# A nanobody against a phage protein from Eubacteriales

The target was a phage protein from Eubacteriales.

Target sequence: MSQFNFTVSYLDANGQKHDQEIYLDSQDYKRHYEQNYSTLMQNYPPDQAEKHILATKKHYIEETLAHQFGSHTALEYDVAEMIDTLDRDIKGAL

Starting nanobody: QVQLVESGGGLVQAGGSLRLSCAASGRTSSISIVGWFRQAPGKERDIVAAIFLLAGTIYYADSVKGRFTISRDNAKNTVYLQMNSLKPEDTAVYYCNAVWESGVSREFKASWGQGTQVTVSS

Here is the predicted structure of the unmutated complex.
Amino acid sequence: MSQFNFTVSYLDANGQKHDQEIYLDSQDYKRHYEQNYSTLMQNYPPDQAEKHILATKKHYIEETLAHQFGSHTALEYDVAEMIDTLDRDIKGAL
Amino acid sequence: QVQLVESGGGLVQAGGSLRLSCAASGRTSSISIVGWFRQAPGKERDIVAAIFLLAGTIYYADSVKGRFTISRDNAKNTVYLQMNSLKPEDTAVYYCNAVWESGVSREFKASWGQGTQVTVSS
Repeated sequence: MSQFNFTVSYLDANGQKHDQEIYLDSQDYKRHYEQNYSTLMQNYPPDQAEKHILATKKHYIEETLAHQFGSHTALEYDVAEMIDTLDRDIKGAL
Repeated sequence: QVQLVESGGGLVQAGGSLRLSCAASGRTSSISIVGWFRQAPGKERDIVAAIFLLAGTIYYADSVKGRFTISRDNAKNTVYLQMNSLKPEDTAVYYCNAVWESGVSREFKASWGQGTQVTVSS
């Protein structure tokens, strides 16, 4: 299964909280991981590269949410849970 | 595409200071890492310092901690390496590197400057 559903919360222009279901694509996530790993390991120390890869996973999720809700919408979500779920799917597919 | 232009290298006596600059152009908003590397003759290229923009961290090699400071000026799209208390073993060609994302393929890529010579005389 290449898509996962997550509930995120956001604040509208009046400051009222709403919940919305979103979809993340595990194949897009896998592509970012593979591309970043190769590029980083060529030039940067492995411990720093791995730290940056984790930041890249968070950035991918946040960029996807910003595309759906706009870059300045306040959002409440559990990025660690999203990363854990996507990482399990990637390892299962490998 | 991201292009990098280095400047600030030269000859300096031991104990002196230099400031290197790395000016970025092109898709500068897609840059996620900027790093300084150096290569002495007959040696491999080594990392000196880096700013990891997504992680929000700065890295220094042990050999330069406390003497070198990396910083950036977002308005000028420029990263600096302030080098203090220079030693002859700091003599090398210094390279700037940027890691960035292609807009078409979303592929992460690296760009290098051409290098600037730093020579520290004893």

All the structures and outcomes here were computed rather than measured, and real binding may differ.

## CDR1 and CDR2 around target Y44 and H52

In the first trial, the variant with S32Y, I33Y and A110L (numbered sequentially along the chain) showed a large loss in predicted affinity. In the starting binder, S32 of CDR1 hydrogen-bonded to target H52, its neighbour I33 lay against target Y44 and H52, and A110 of CDR3 just grazed target T39 and N43. The variant could not be placed reliably on the target. Adjacent tyrosines may have crowded the site, but all three side chains grew, so we cannot blame any one. The starting design remained the incumbent, our best so far.

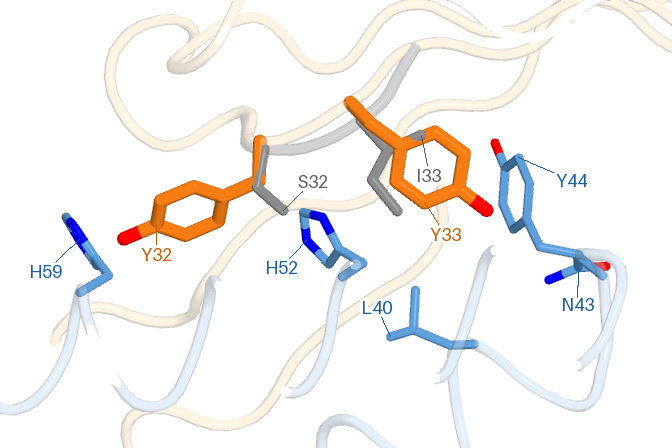
Binder I33Y and S32Y are laid onto the earlier pose near target Y44, H52 and H59, with old side chains gray, new ones orange and target residues blue. Throughout, dashed lines are the polar contacts of just the one model drawn; the text follows the consensus of the predictions, so the two can differ.

With I33L, F52L and A55G applied to the binder, predicted binding went down. The ring of binder F52, in CDR2, had rested against target Y44, Q48 and H52, while binder A55 only brushed the target's own A55. No dependable pose emerged. Leucine is hydrophobic too, but it branches differently from isoleucine and lacks phenylalanine's flat face, so shape may have mattered here. The substitutions were dropped.

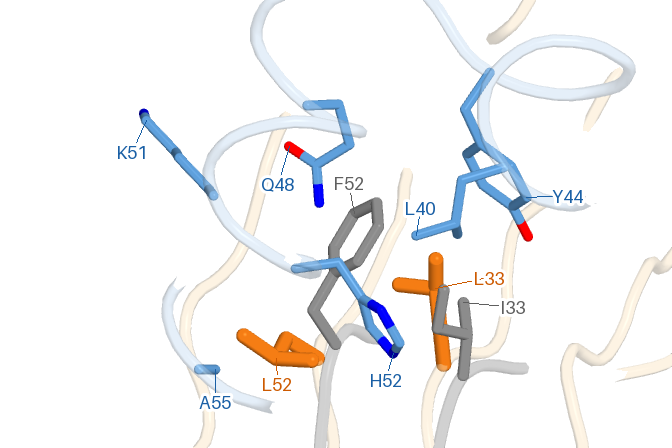
Binder I33L and F52L are shown with target L40, Y44, Q48 and H52.

Together, I33Y, F52M and L54G were a large loss for predicted binding. Binder L54 had stretched along a target helix, touching H52, T56 and H59, and glycine left no side chain to cover that surface. The packing residues at binder positions 33 and 52 changed as well, and the variant's placement was uncertain, so the cause stayed unresolved.

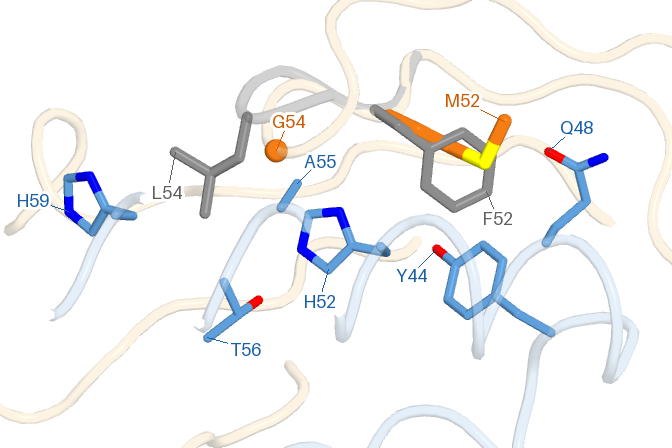
Binder F52M and L54G are overlaid on the earlier pose beside target Y44, Q48, H52, T56 and H59.

When S32Q, G35E and I58M were introduced, the modelled complex was tighter, and this variant became the incumbent. Binder G35, in CDR1, had hardly reached target Y44, whereas E35 hydrogen-bonded to it; a carboxylate is a good acceptor for a tyrosine hydroxyl. In CDR2, I58 had made no lasting contact, but M58 formed a backbone hydrogen bond with target Q48. Binder Q32 gave up serine's hydrogen bond and only skimmed target H52, T56 and H59.

The effects spread further. Binder L54 gained packing against target A55, binder Y59 met target Y44, and binder R106 gained a backbone hydrogen bond with target Q35. Meanwhile, binder I33 and F37 lost their packing with target Y44, and F37 also left target N43. The new polar contacts plausibly outweighed those losses, though no substitution can take the credit alone.

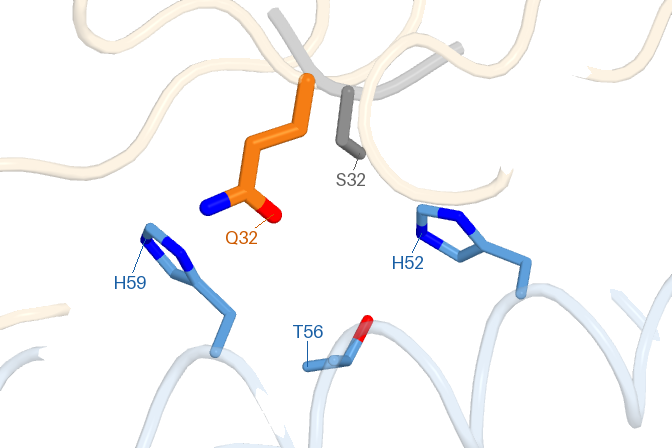
Binder S32Q is shown with target H52, T56 and H59.

## CDR3 along the target helices, and the ring in CDR2

The variant with F52Y, S105D and R106H showed a large loss in predicted affinity against the new incumbent. Binder R106, in CDR3, had lain against target Y60 and hydrogen-bonded to target T64, besides making its backbone bond with target Q35. Binder S105 had had no regular partner. Histidine lacks arginine's reach, but with three substitutions and no trustworthy pose, that was only one candidate explanation.

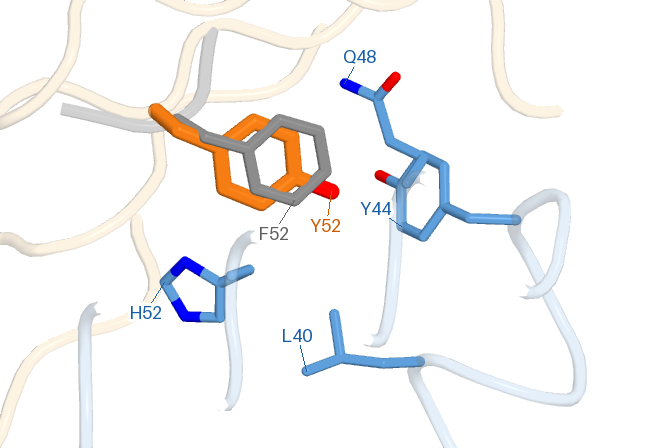
Binder F52Y is laid onto the earlier pose among target L40, Y44, Q48 and H52.

With R106E alone applied to the binder, predicted binding fell steeply, and the nanobody had no clear position on the target. Arginine offers a long chain and a flat, positive tip, well suited to lying on a tyrosine such as target Y60 while donating a hydrogen bond to target T64. Glutamate is shorter and negative. This trial showed that the position mattered, without separating charge from reach.

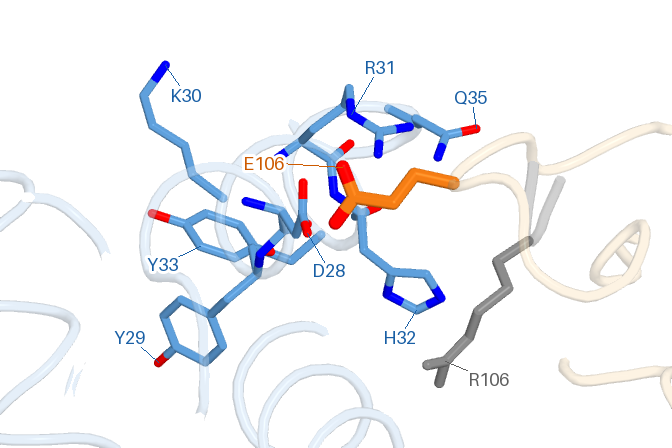
Binder R106E is overlaid on the earlier pose near target D28, R31, H32 and Q35.

The combination of E35G, E101R and F108L was a large loss for predicted binding, and the pose shifted. Binder F108, in CDR3, had nestled against target H32, N36 and T56, with a backbone hydrogen bond to target Q35. Leucine instead met target N36, T39 and L40, and the backbone bond moved to T39. Binder R101 hydrogen-bonded to target H32, as the glutamate had, and binder G35 held target Y44 through a backbone bond.

Elsewhere, binder Q32 gained packing and a hydrogen bond with target H52, and binder I33 returned to target Y44. But binder A50 and Y59 came away from that tyrosine, and binder M58 lost its bond to target Q48. Fresh contacts in CDR1 apparently did not make up for a loosened CDR2, and the incumbent stayed.

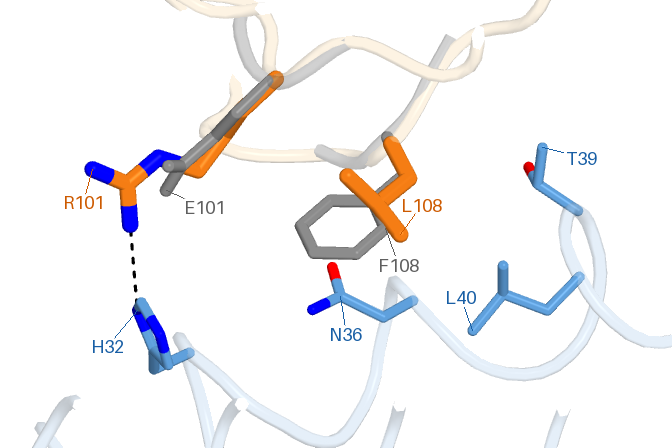
Binder F108L and E101R are shown with target H32, N36, T39 and L40, the old binder laid onto the new pose.

When F52Y was introduced by itself, the modelled complex was far weaker, with no reliable pose. The only addition was a hydroxyl on the ring that had sat against target Y44, Q48 and H52. Perhaps it found no room there, or no partner to repay its removal from water. This substitution could by itself have accounted for the earlier loss with S105D and R106H.

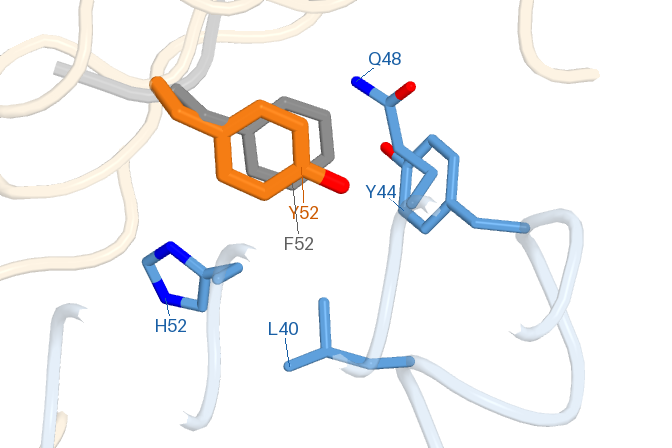
The lone binder substitution F52Y is laid onto the earlier pose with target L40, Y44, Q48 and H52.

Variant R106M showed a large loss in predicted affinity. Methionine still lay against target Y60 and also touched target H32, but the hydrogen bonds with target T64 and Q35 were gone. Taken with R106E, this suggested that a long hydrophobic chain was not enough, and that the site favored arginine's charged, hydrogen-donating tip.

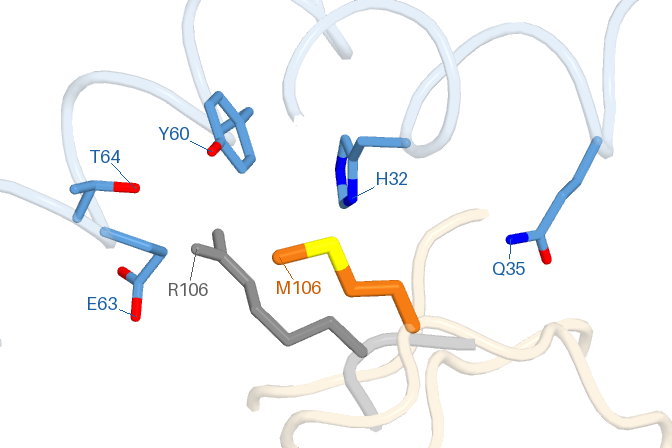
Binder R106M is shown with target H32, Q35, Y60, E63 and T64.

## The packing surface from target Y44 to H59

With I33A applied to the binder, predicted binding dropped sharply. In the incumbent, I33 leaned on target H52, and trimming it to a methyl group left no convincing complex. The contact had looked modest, so isoleucine may also have supported the neighbouring binder loops, although the contacts could not establish that.

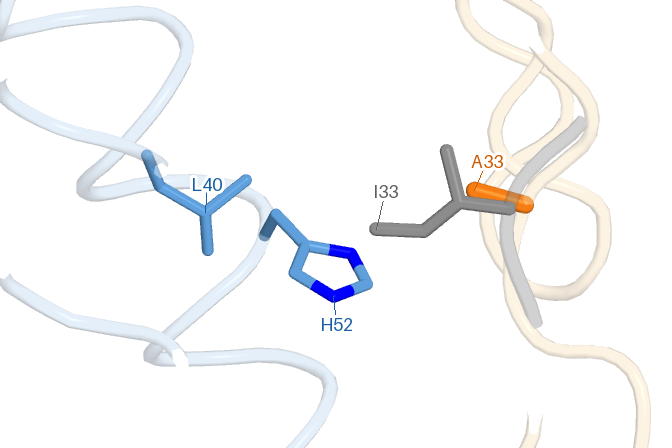
Binder I33A is overlaid on the earlier pose beside target L40 and H52.

Together, I33L, F52I and F108M were a large loss for predicted binding, and the arrangement of the partners became uncertain. Binder I33 and F52 had shared target H52, while binder F108 had covered target H32, N36 and T56. Every replacement was hydrophobic, yet both aromatic rings disappeared. Hydrophobic character alone seemed insufficient at one or more of these positions.

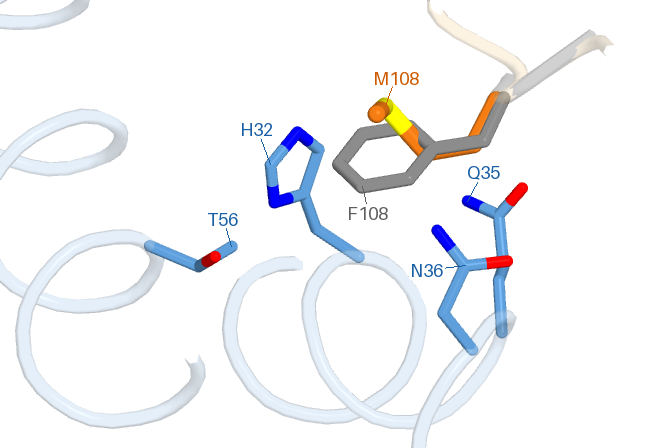
Binder F108M is laid onto the earlier pose among target H32, Q35, N36 and T56.

When E35L, M58T and F108N were introduced, the modelled complex was much weaker and had no well-defined pose. Leucine's side chain could not replace binder E35's hydrogen bond to target Y44, and asparagine offered a small polar group where binder F108 had supplied a broad face. Position 58 had reached target Q48 through a backbone bond, so threonine's effect was harder to judge. Any of the three could have contributed.

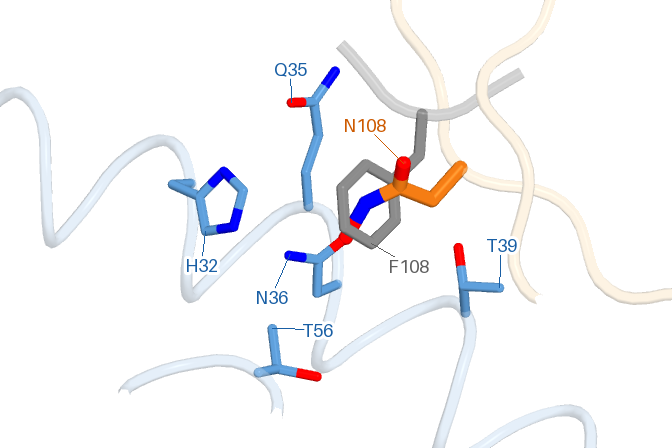
Binder F108N is shown with target H32, Q35, N36, T39 and T56.

Variant Y59N gave a large loss in predicted affinity. Binder Y59, in CDR2, had rested on Y44 and P45 in a target loop, and without it the nanobody could not be positioned with confidence. Aromatic rings pair well with both tyrosine and proline. Asparagine could still form hydrogen bonds, so the missing ring surface was the likelier problem.

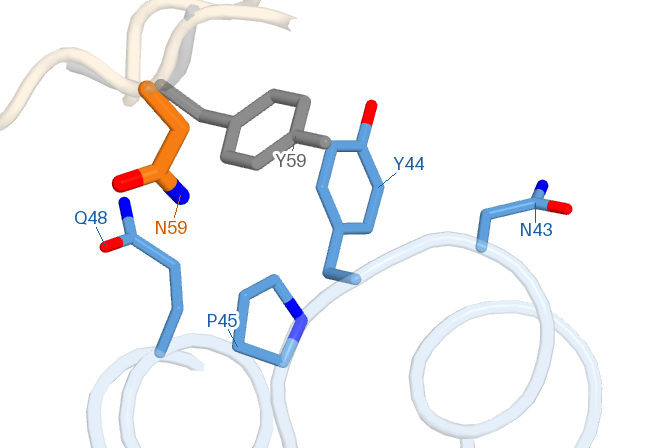
Binder Y59N is overlaid on the earlier pose near target N43, Y44, P45 and Q48.

With A50E applied to the binder, predicted binding went far down, and no credible pose remained. The small methyl group of A50, in CDR2, had sat directly against target Y44. Glutamate probably forced bulk and charge into a close fit, perhaps near the negative charge of binder E35. The same target tyrosine thus accepted a glutamate from one binder position and apparently not from another.

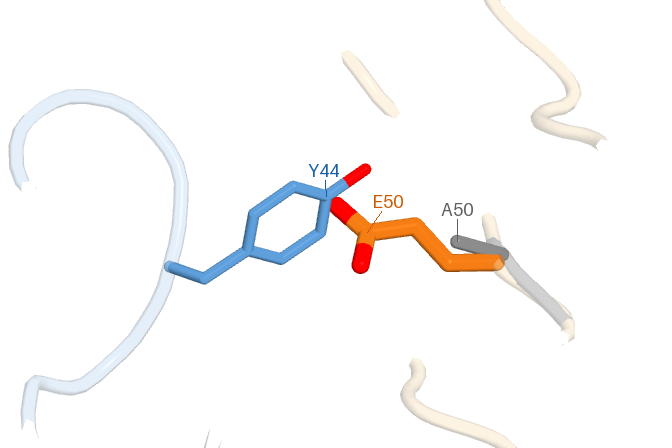
Binder A50E is laid onto the earlier pose beside target Y44.

The set F52R, Y59F and R106K was a large loss for predicted binding. It put a charge where binder F52 had met target Y44, Q48 and H52, removed the hydroxyl from binder Y59, and shortened the side chain that had reached target Y60 and T64. F52R was the most drastic change chemically, but with no reliable structure and no separate trials, we cannot call the other two harmless.

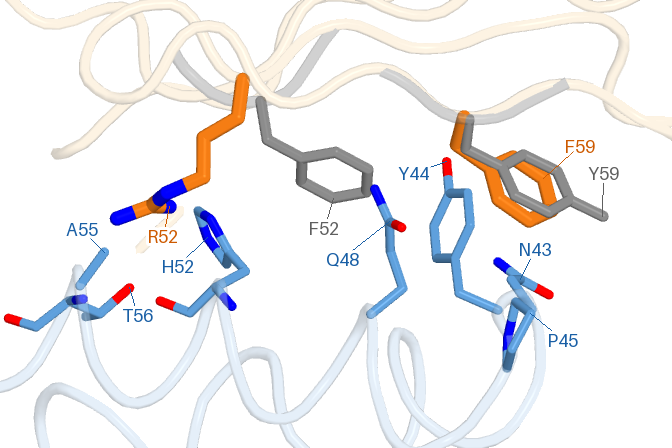
Binder F52R and Y59F are overlaid on the earlier pose with target Y44, P45, Q48 and H52.

## Along the target helix from Q48 to H59

When L54D was introduced, the modelled complex was far weaker, and its geometry was in doubt. In the incumbent, binder L54 lay against target A55 and H59. One might expect a histidine to welcome aspartate, but histidine is mostly uncharged at neutral pH, and alanine's methyl offers a carboxylate nothing. This patch seemed to favor nonpolar cover.

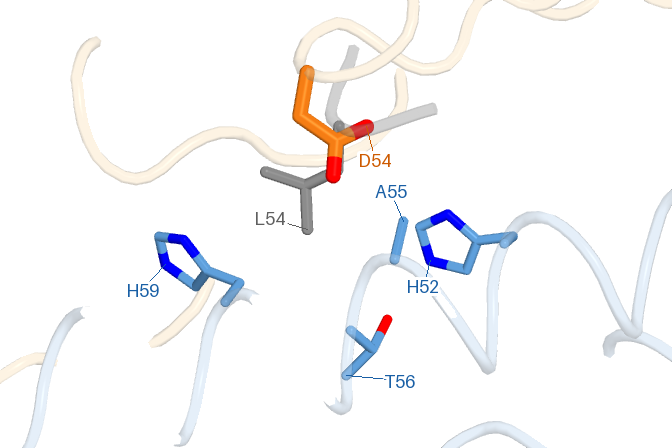
Binder L54D is laid onto the earlier pose along target H52, A55, T56 and H59.

The variant with F52N, L54M and E107G showed a large loss in predicted affinity and could not be placed reliably. Binder E107, in CDR3, had only brushed target Q35, and methionine kept position 54 hydrophobic. Losing the F52 ring was therefore a reasonable suspect, although glycine might also have loosened CDR3. The incumbent still carried just S32Q, G35E and I58M.

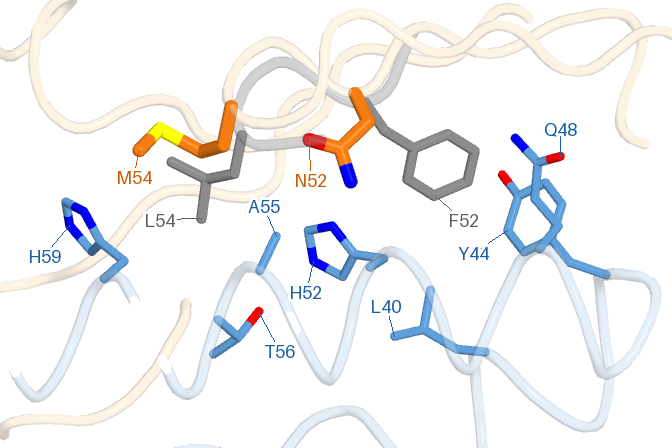
Binder F52N and L54M are overlaid on the earlier pose with target Y44, Q48, H52, A55 and H59.

With Q32T applied to the binder, predicted binding went up, and this variant became the incumbent. Glutamine had skimmed target H52, T56 and H59, while threonine merely grazed H52. The added contacts came from binder L54, which regained the packing against target H52 and T56 seen at the start, while keeping target A55 and H59. A compact residue at position 32, like the original serine, probably left the leucine room to settle along the helix.

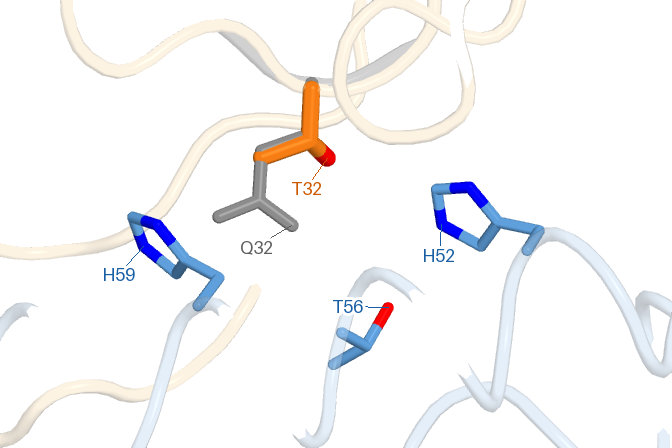
Binder Q32T is shown with target H52, T56 and H59.

T57P was a large loss for predicted binding. Binder T57, in CDR2, had hydrogen-bonded to target Q48. Proline made only glancing contact there, and binder L54 lost its packing against target T56. Proline has neither a hydroxyl nor a backbone amide hydrogen, and it restricts the backbone, so it may have both removed the bond and reshaped the loop. The substitution was not kept.

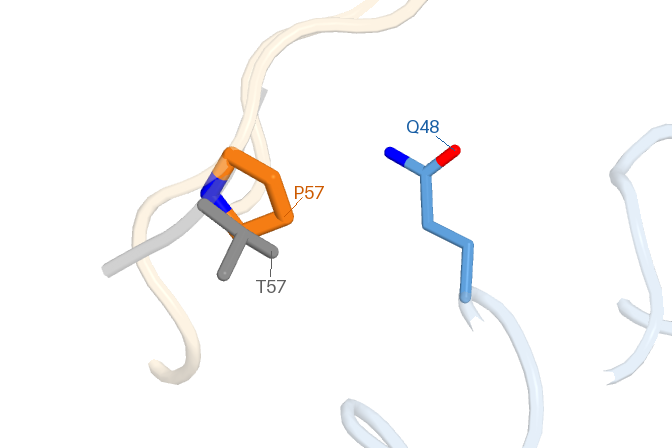
Binder T57P is shown with target Q48.

## The interface as a whole

The best design came from the Q32T trial and differed from the start by S32T, G35E and I58M. Its predicted binding was far better than the starting nanobody's, and its interface was modelled with confidence.

Final nanobody: QVQLVESGGGLVQAGGSLRLSCAASGRTSSITIVEWFRQAPGKERDIVAAIFLLAGTMYYADSVKGRFTISRDNAKNTVYLQMNSLKPEDTAVYYCNAVWESGVSREFKASWGQGTQVTVSS

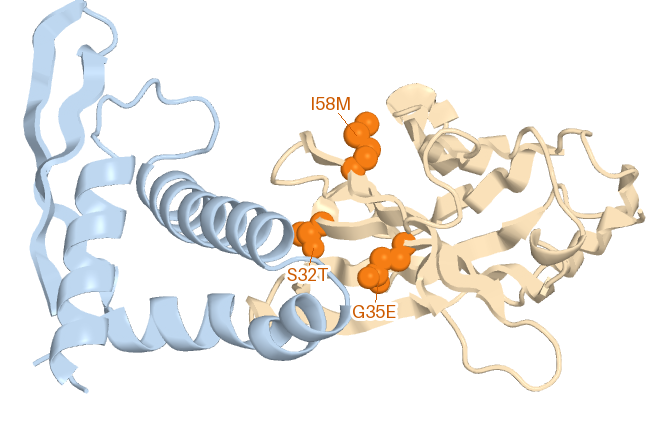
The whole final complex is shown with the target pale blue, the binder pale orange and the side chains that differ from the start as orange spheres.

So what did this target want from a binder? Around target Y44, the predictions favored close packing from framework I47, a small A50 and an aromatic Y59, which also covered target P45. Binder E35 supplied a hydrogen-bond acceptor for the tyrosine, though its benefit was never isolated.

Along the target helix from Q48 to H59, they favored nonpolar side chains of particular shapes: isoleucine at binder position 33, phenylalanine at 52 and leucine at 54, with a compact threonine at 32. Binder T57 and a backbone bond at M58 held target Q48.

In CDR3, they favored arginine at 106, which in the final model lay against target Y60 and hydrogen-bonded to its backbone and to target T64. Binder E101 hydrogen-bonded to target H32 and H59, and the ring of binder F108 covered target H32, Q35 and T56, although those two positions were only changed alongside others.

The predictions argued against acidic side chains at binder positions 50, 54 and 106, against shrinking I33 or Y59, and against proline at 57. They also disfavored swaps that looked mild, such as adding a hydroxyl to F52 or trading R106 for a methionine that kept the packing and gave up the hydrogen bonds.